# Mutating a minibinder against a Nematostella vectensis protein

The target is the AMP-binding enzyme C-terminal domain-containing protein from Nematostella vectensis.

Target sequence: MNDDDFGELSVVPGCEVKIVGDGDEVVPRGTPGEICVRSAMVFSEYVGNPEATKQAKTATGWFRLGDIGVMNESGKVKVLGRKKDFIKRATLKISSLQIEKVILGHADVSDAVVFGVPDQQLHEEICACVILKAANNDRGLEVRLAELEAWCSEQFPPEADGLSLKPRYMLLVKTFPSGNTGKVDRQAMRDLAMQKLGISG

Starting binder sequence: GRRIENVRADDDGIIIIRAGDYDDFESFIKFFFNFVKAVKKYYKDDDDDDDEDEDKAMFKVFLIFFNAYKNR

A model of the two together, with the target as the first chain:
């Protein structure tokens, strides 16, 4: 395996892999979707917990890995990330973490969390919650925020279909809710954002 | 519907921006003034500024957004 194969999976004898969409239909090669695996080595005795194994297994014996991947023409699967970290917009799977990475590249941004929120037309739209660095007296908040907004337009230009990866919604917040571990509680942040946006998804 | 305002601030000190196209100059001007209104609501919870500093900042914000509008 070389650098091009990092994160790729090969089909081994006795093991089947498929990439599925939301309706459990197999999607075309090159289209991202959820990775499912099926093996003659059933996990029921393997984990020592048959009830947990059944929950992971479909009625047809397929296991959902909880990852998003893409299969190429040679049958290799590239893992793209955890399903929970993707936004489904107009049938596309968009990495929320990649958008976060771009926004965090701005010098005035202290932290950013990106997730999908319900959208009637596109299923989900992109929402970013942003914390700016500590204020100073040299530039007012209005200028700082306007510069960030313009900068995001530059970083996320429209694609050929007229859509862009620029977040449809941006919330400037002072803090993020923390979970039990002190890490950002992304679900709580999403719930708060939906409340502020008036989205009842 | 409820989200016809493209920029606003709430009572919890959160500024909400809905990205939108500047379809024409009227919608650009509305976005600009909603933006300034939202930031002033948030900013007044922290401090009072004199009117000269607000005018300078408002003009700079206008130029930033107008450049984006012009290049759309």
């Amino acid at each position: 395996m070389n650098d091009d194969d990092f994160g790729e999976l090969s089909v081994v004898p006795g093991c089947e892999v498929k990439i599925v969409g939301d309706g459990d239909e197999v999607v075309p090669r090159g289209t991202p979707g959820e990775i499912c695996v099926r093996s003659a080595m059933v996990f029921s005795e393997y984990v020592g917990n048959p009830e947990a194994t059944k929950q992971a297994k479909t009625a047809t014996g397929w296991f959902r890995l909880g990852d998003i991947g893409v299969m190429n023409e040679s049958g290799k699967v590239k893992v793209l990330g955890r399903k929970k970290d993707f936004i489904k917009r107009a049938t596309l799977k968009i990495s929320s973490l990649q958008i976060e990475k771009v926004i965090l590249g701005h010098a005035d941004v202290s932290d950013a969390v990106v997730f999908g929120v319900p959208d009637q037309q596109l299923h989900e739209e992109i929402c970013a919650c942003v914390i700016l660095k500590a204020a100073n007296n040299d530039r007012g908040l209005e200028v700082r925020l306007a510069e960030l907004e313009a900068w995001c337009s530059e970083q996320f230009p429209p694609e050929a279909d007229g859509l862009s990866l620029k977040p449809r919604y941006m919330l400037l917040v002072k803090t993020f809710p923390s979970g039990n571990t002190g890490k950002v509680d992304r679900q709580a942040m999403r719930d708060l954002a939906m409340q502020k946006l008036g989205i009842s998804g | 519907g409820r989200r016809i305002e493209n920029v606003r601030a709430d009572d919890d000190g959160i500024i909400i921006i809905r990205a939108g196209d500047y379809d024409d100059f009227e919608s650009f001007i509305k976005f600009f003034f909603n933006f300034v209104k939202a930031v002033k609501k948030y900013y007044k919870d922290d401090d009072d500024d004199d009117d000269e500093d607000e005018d300078k900042a408002m003009f700079k914000v206008f130029l930033i957004f107008f450049n984006a509008y012009k290049n759309r």

Nothing here is measured in an experiment; structures and binding outcomes alike are computed predictions.

## Mutant 1

Q: With R to K at position 18 and Y to R at position 42, is the binder predicted to be stronger or weaker than its parent, the starting design?

A: Much weaker, with no reliable bound structure. In the parent, binder R18 rests against target R168 and Y169, and binder Y42 against target L141 and K174. Lysine keeps the positive charge near R168, while arginine replaces an aromatic ring with a charge that K174 may repel.

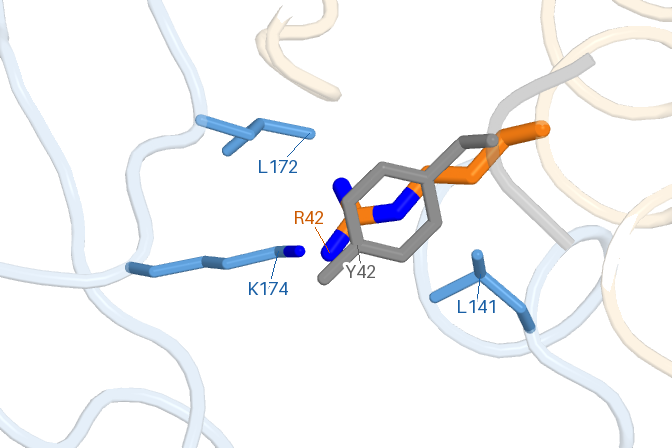
Y to R at position 42, with the old side chain gray, the new one orange, and target L141, L172 and K174 blue. Each close-up shows one of several predicted models, with close polar atoms joined by dashes; a bond that most other predictions lack is treated as absent in the text.

## Mutant 2

Q: I'm deciding whether to order the mutant with I to T at position 14 and F to V at position 35. Is it expected to bind better or worse than the parent?

A: Far worse; predicted binding drops and the binder's placement becomes uncertain. Binder I14 lies against target L171, V173 and K196, and binder F35 covers target E142, L145 and A146. Both replacements are smaller, and threonine is polar, so they probably bury less hydrophobic surface.

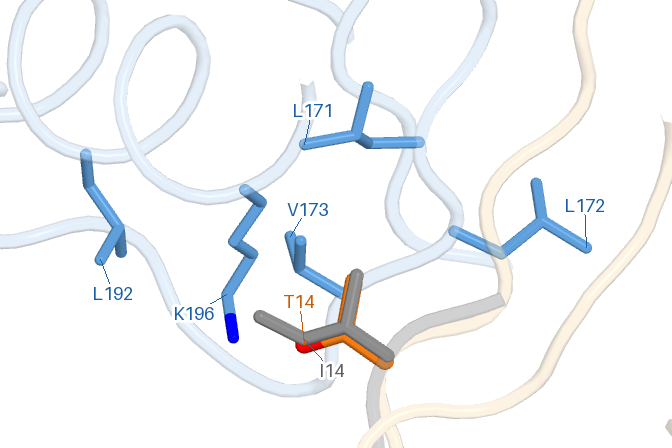
I to T at position 14, beside target L171, V173, L192 and K196.

## Mutant 3

Q: Would I to S at position 14 and A to Q at position 57 leave the binder binding any differently from the parent?

A: Yes, far more weakly in the prediction, with no clear binding arrangement. Small, polar serine is unlikely to replace isoleucine against target L171 and V173. Glutamine also adds bulk where binder A57 meets target E142, so this mutant alone cannot assign the blame.

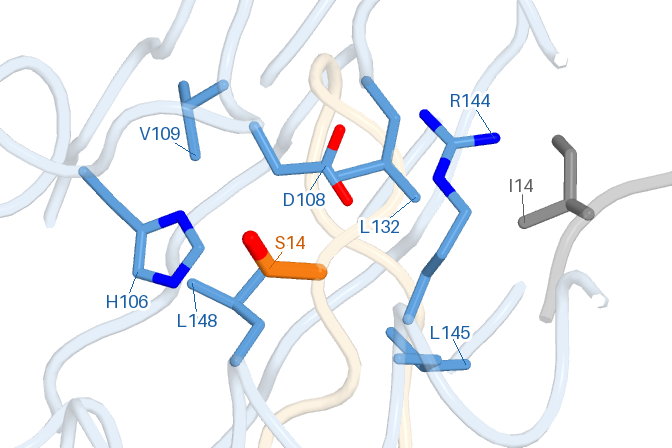
I to S at position 14, overlaid on the parent's pose, with target residues including H106, L132 and L145.

## Mutant 4

Q: How do A to M at position 19 and F to R at position 65 alter the way the binder recognises the target?

A: Predicted recognition worsens sharply, and no dependable complex emerges. In the parent, binder A19 hydrogen-bonds to target R168, backbone to backbone, and binder F65 leans on target A146 and E149. Arginine's charge may be awkward to bury against A146, though the longer methionine could also contribute.

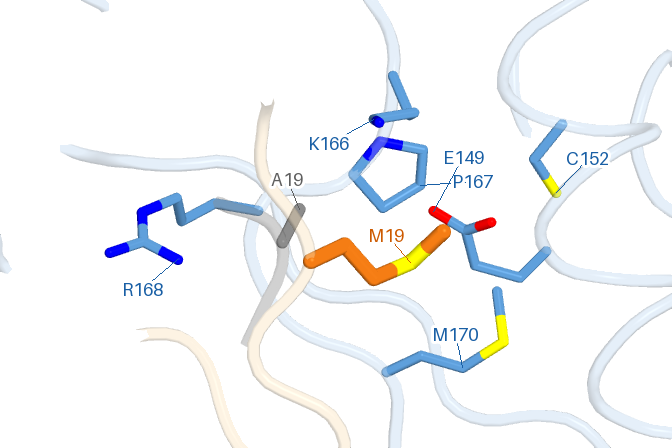
A to M at position 19, near target C152, P167, R168 and M170.

## Mutant 5

Q: Could you help me understand the effect of K to V at position 60 and V to L at position 61 on recognition?

A: Recognition is predicted to suffer badly. Binder K60 touches target V143, and binder V61 sits against E142, V143 and A146 on the same target helix. The larger leucine may crowd this spot, but the mutant's placement is too uncertain to tell.

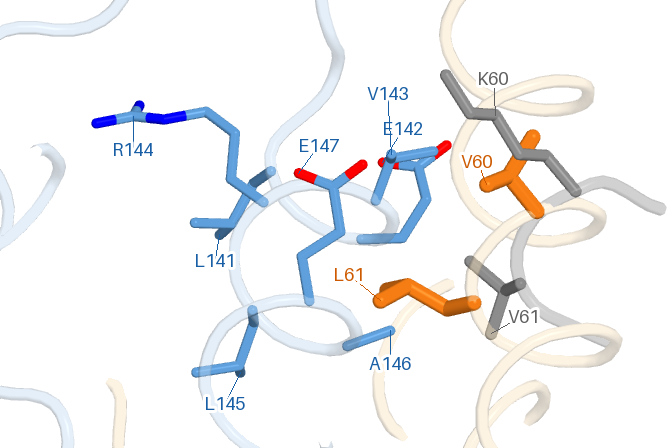
K to V at position 60 and V to L at position 61, overlaid on the parent's pose, along target L141 to E147.

## Mutant 6

Q: Sorry to bother you, but are R to S at position 3 and A to L at position 19 favourable for binding?

A: No, the pair is predicted to be strongly unfavourable, so the starting design remains the parent. Binder R3 has no lasting contact with the target, while leucine enlarges the loop residue beside target R168. Without a trustworthy bound structure, the contacts do not explain the loss.

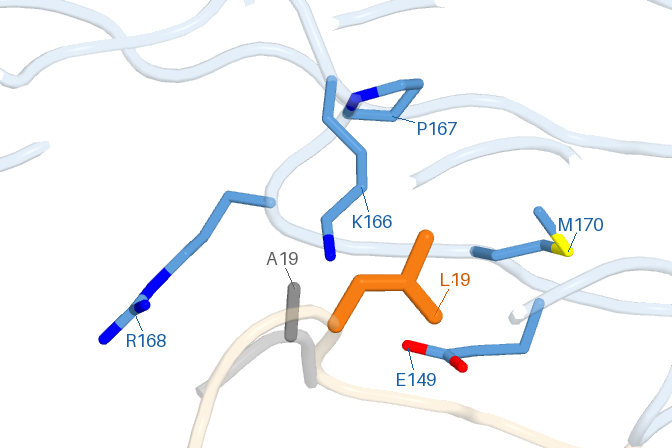
A to L at position 19, near target E149, K166, R168 and M170.

## Mutant 7

Q: Is the mutant with E to T at position 54 and V to A at position 61 a stronger or weaker binder than the parent?

A: Stronger, by prediction, and it becomes the parent. Binder T54 grazes target E142, whereas E54 had no persistent contact. Binder A61 keeps valine's contact with target E142 but gives up V143 and A146. Elsewhere, binder I4 gains target L197, while binder I17 and F35 lose target L145 and A146, respectively. Alanine may let the helices settle more comfortably, and removing a negative charge near E142 may help, but neither mutation is tested alone.

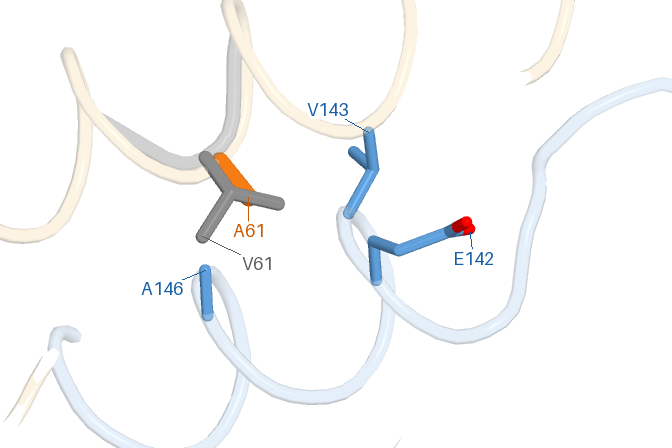
V to A at position 61, facing target E142, V143 and A146.

## Mutant 8

Q: Before I order it, does the mutant with D to E at position 12 and I to M at position 64 bind better or worse than the parent?

A: Worse; predicted binding drops steeply. Binder E12 keeps the salt bridge to target K196, and binder M64 meets target A146 and E147 just as isoleucine does. These contacts leave the result unexplained, although more flexible side chains may cost more to hold still.

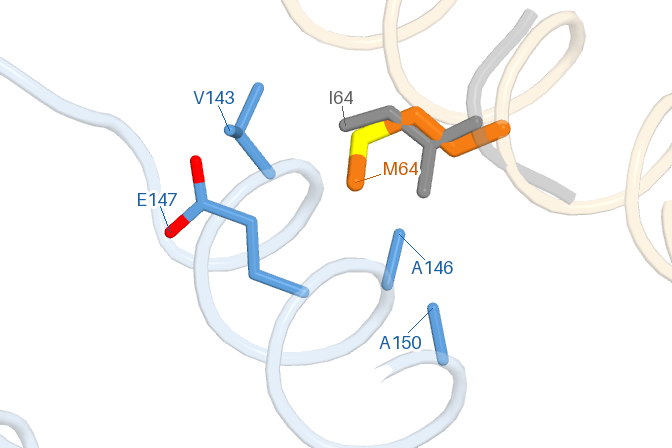
I to M at position 64, beside target V143, A146, E147 and A150.

## Mutant 9

Q: Would I to V at position 17 and F to L at position 35 make any difference to binding?

A: Yes, the mutant is expected to bind far more weakly, and it cannot be placed reliably. In the parent, binder I17 pairs its backbone with target M170, and binder F35 contacts target E142 and L145. Both replacements are smaller but still hydrophobic, and valine can form the same backbone bond, so the cause is unclear.

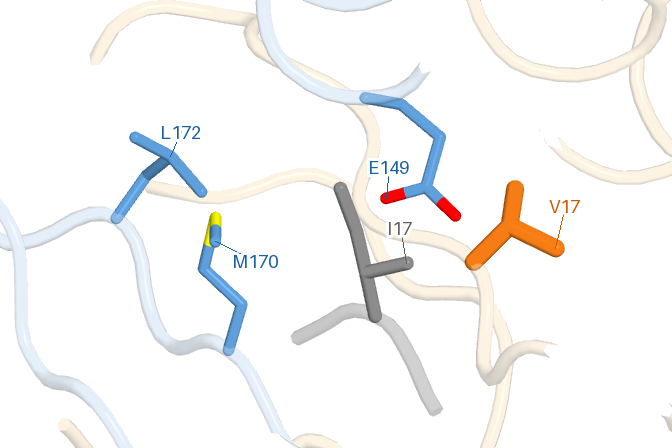
I to V at position 17, overlaid on the parent's pose, with target E149, M170 and L172.

## Mutant 10

Q: How do A to L at position 19 and F to L at position 65 alter recognition of the target?

A: Predicted recognition improves, and both mutations are carried forward. Where alanine touched only target R168, binder L19 keeps the backbone pairing and reaches target C152, K166, P167 and M170. Binder L65 retains phenylalanine's contacts with target A146 and E149. Binder G20 and Y22 gain hydrogen bonds to E149, binder F35 regains A146, and binder I4 loses target L197.

L19 appears to fill a largely nonpolar patch beyond alanine's reach. Yet the same leucine is in mutant 6, so any benefit seems to depend on the accompanying residues.

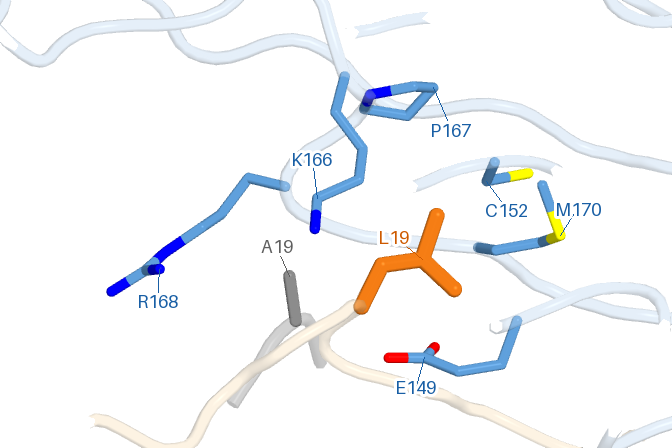
A to L at position 19, among target C152, K166, P167, R168 and M170.

## Mutant 11

Q: I wonder, what do I to L at position 16 and L to Y at position 19 do to recognition?

A: Modelled recognition suffers greatly. Binder L16 keeps target L171 and K196 and adds L197, and binder I17 now rests against target M170. Binder Y19 keeps its backbone bond but trades target C152 and P167 for E149. Binder G20 loses its hydrogen bond to E149, and binder F35 loses target A146. The bulky, polar-tipped ring may fit the patch poorly and shift the loop, though position 16 could share responsibility.

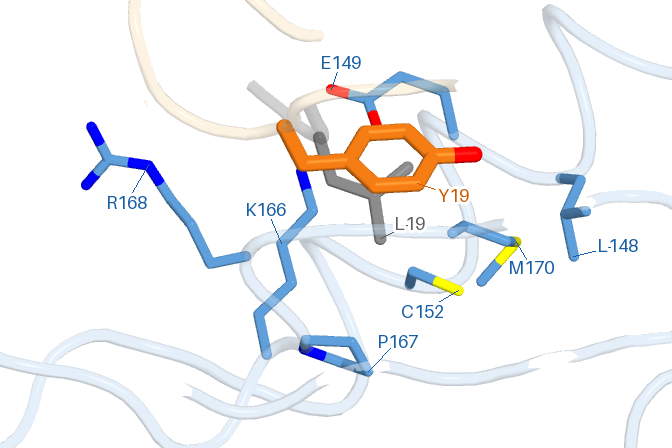
L to Y at position 19, among target E149, C152, K166, P167 and M170.

## Mutant 12

Q: Could you please say whether L to V at position 19 and F to H at position 35 are favourable for binding?

A: No, they are computed to be very unfavourable, leaving the bound arrangement unresolved. Valine may be too short to span target C152, P167 and M170 as leucine does. Histidine brings a polar ring to where phenylalanine covers the target's nonpolar L145 and A146.

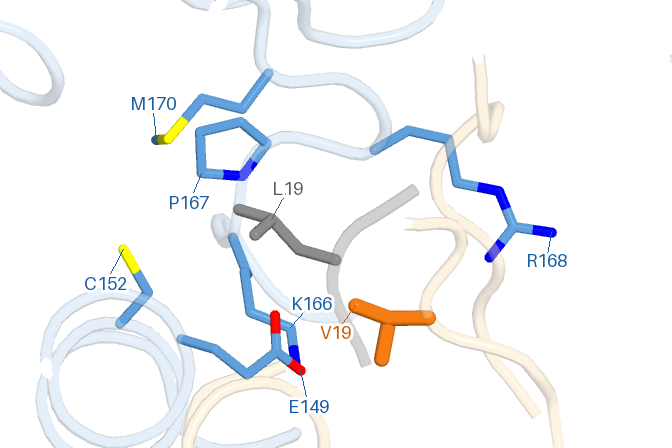
L to V at position 19, overlaid on the parent's pose, near target C152, P167 and M170.

## Mutant 13

Q: Do G to H at position 13 and F to Q at position 35 give a stronger or weaker binder than the parent?

A: A much weaker one, according to the prediction, with no convincing fit. Binder G13 only skims target L172 and K174, and there may be little room for histidine. Glutamine's amide is probably a poor substitute for phenylalanine against target L145.

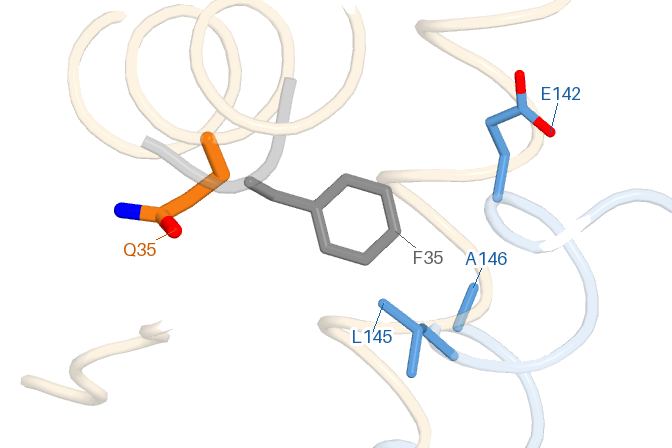
F to Q at position 35, overlaid on the parent's pose, with target E142, L145 and A146.

## Mutant 14

Q: I'm considering ordering D to F at position 10 with F to L at position 35. Does it bind better or worse than the parent?

A: Better; predicted binding improves, making this the new parent. Binder F10 gives up aspartate's salt bridge to target K196 but still lies against that lysine. Binder L35 keeps target E142 and L145 and releases A146. Binder I14 shifts from target L171 to L192 and K196, and binder I16 gains target L197. Binder R8 loses its hydrogen bond to the K196 backbone, and binder I15 loses target L141.

Nonpolar contact around K196 may offset the lost polar bonds. Neither mutation earns sole credit, and L35 also appears in mutant 9, so context seems to matter.

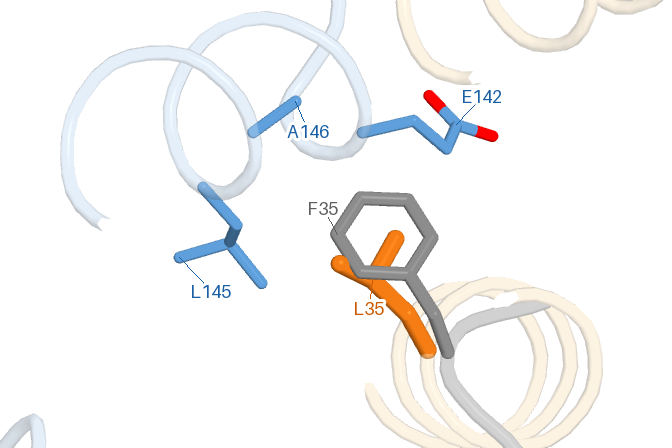
F to L at position 35, facing target E142, L145 and A146.

## Mutant 15

Q: Would F to D at position 10 and A to Q at position 57 leave binding any different from the parent's?

A: No, predicted binding is essentially the same, and the parent stays. Binder D10 restores the salt bridge to target K196, binder R8 recovers its hydrogen bond, and the shifts at binder I14 and I16 reverse. Where alanine only brushed the target, binder Q57 lies against target R139, G140 and V143 and hydrogen-bonds to the G140 backbone. The mutations may each be neutral or may cancel. Glutamine's acceptability here points to serine as the likelier problem in mutant 3.

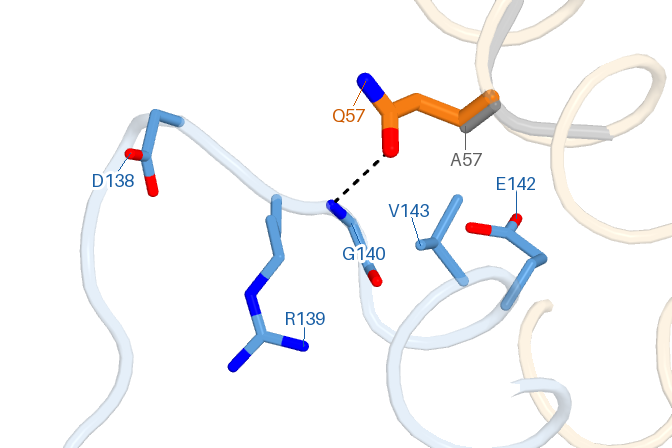
A to Q at position 57, beside target R139, G140, E142 and V143.

## Mutant 16

Q: How do Y to R at position 43 and M to E at position 58 change recognition of the target?

A: Predicted recognition worsens severely, with no credible complex, and neither mutation is kept. In the parent, binder Y43 rests on target L141, and binder M58 lightly contacts target E142. Arginine may cover that leucine poorly, and E142 may repel the new glutamate.

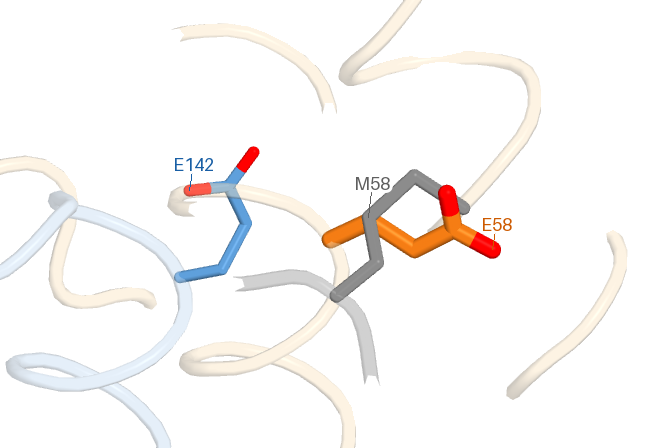
M to E at position 58, overlaid on the parent's pose, with target E142.

## What the target wants from a binder

The best design is mutant 14, predicted to bind far better than the start. It carries F10, L19, L35, T54, A61 and L65.

Final sequence: GRRIENVRAFDDGIIIIRLGDYDDFESFIKFFFNLVKAVKKYYKDDDDDDDEDTDKAMFKAFLILFNAYKNR

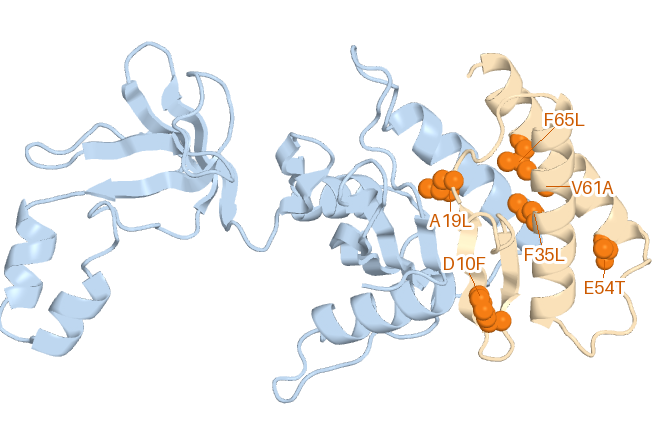
The whole final complex, with the target pale blue, the binder pale orange and side chains that differ from the start as orange spheres.

The predictions favour a binder strand and adjoining loop whose backbone at positions 15, 17 and 19 pairs with target L172, M170 and R168. Alongside it, isoleucines at 14 and 16 cover target L171, V173, L192 and L197, and binder D12 forms a salt bridge with target K196. Position 10 can meet that lysine with phenylalanine or aspartate. In a suitable background, leucine at 19 fills the patch around target C152, P167 and M170.

On the binder's helices, the predictions favour hydrophobic residues at 35, 64 and 65 against the target helix from E142 to E149, tyrosines at 42 and 43 over target L141, and a small residue at 61 together with an uncharged one at 54.

They disfavour mutants with polar residues at 14 or 35, arginine at 42, 43 or 65, added negative charge near target E142, or methionine, valine or tyrosine at 19. Because every mutant changes two positions, these preferences remain inferences, and even conservative mutations need checking in combination.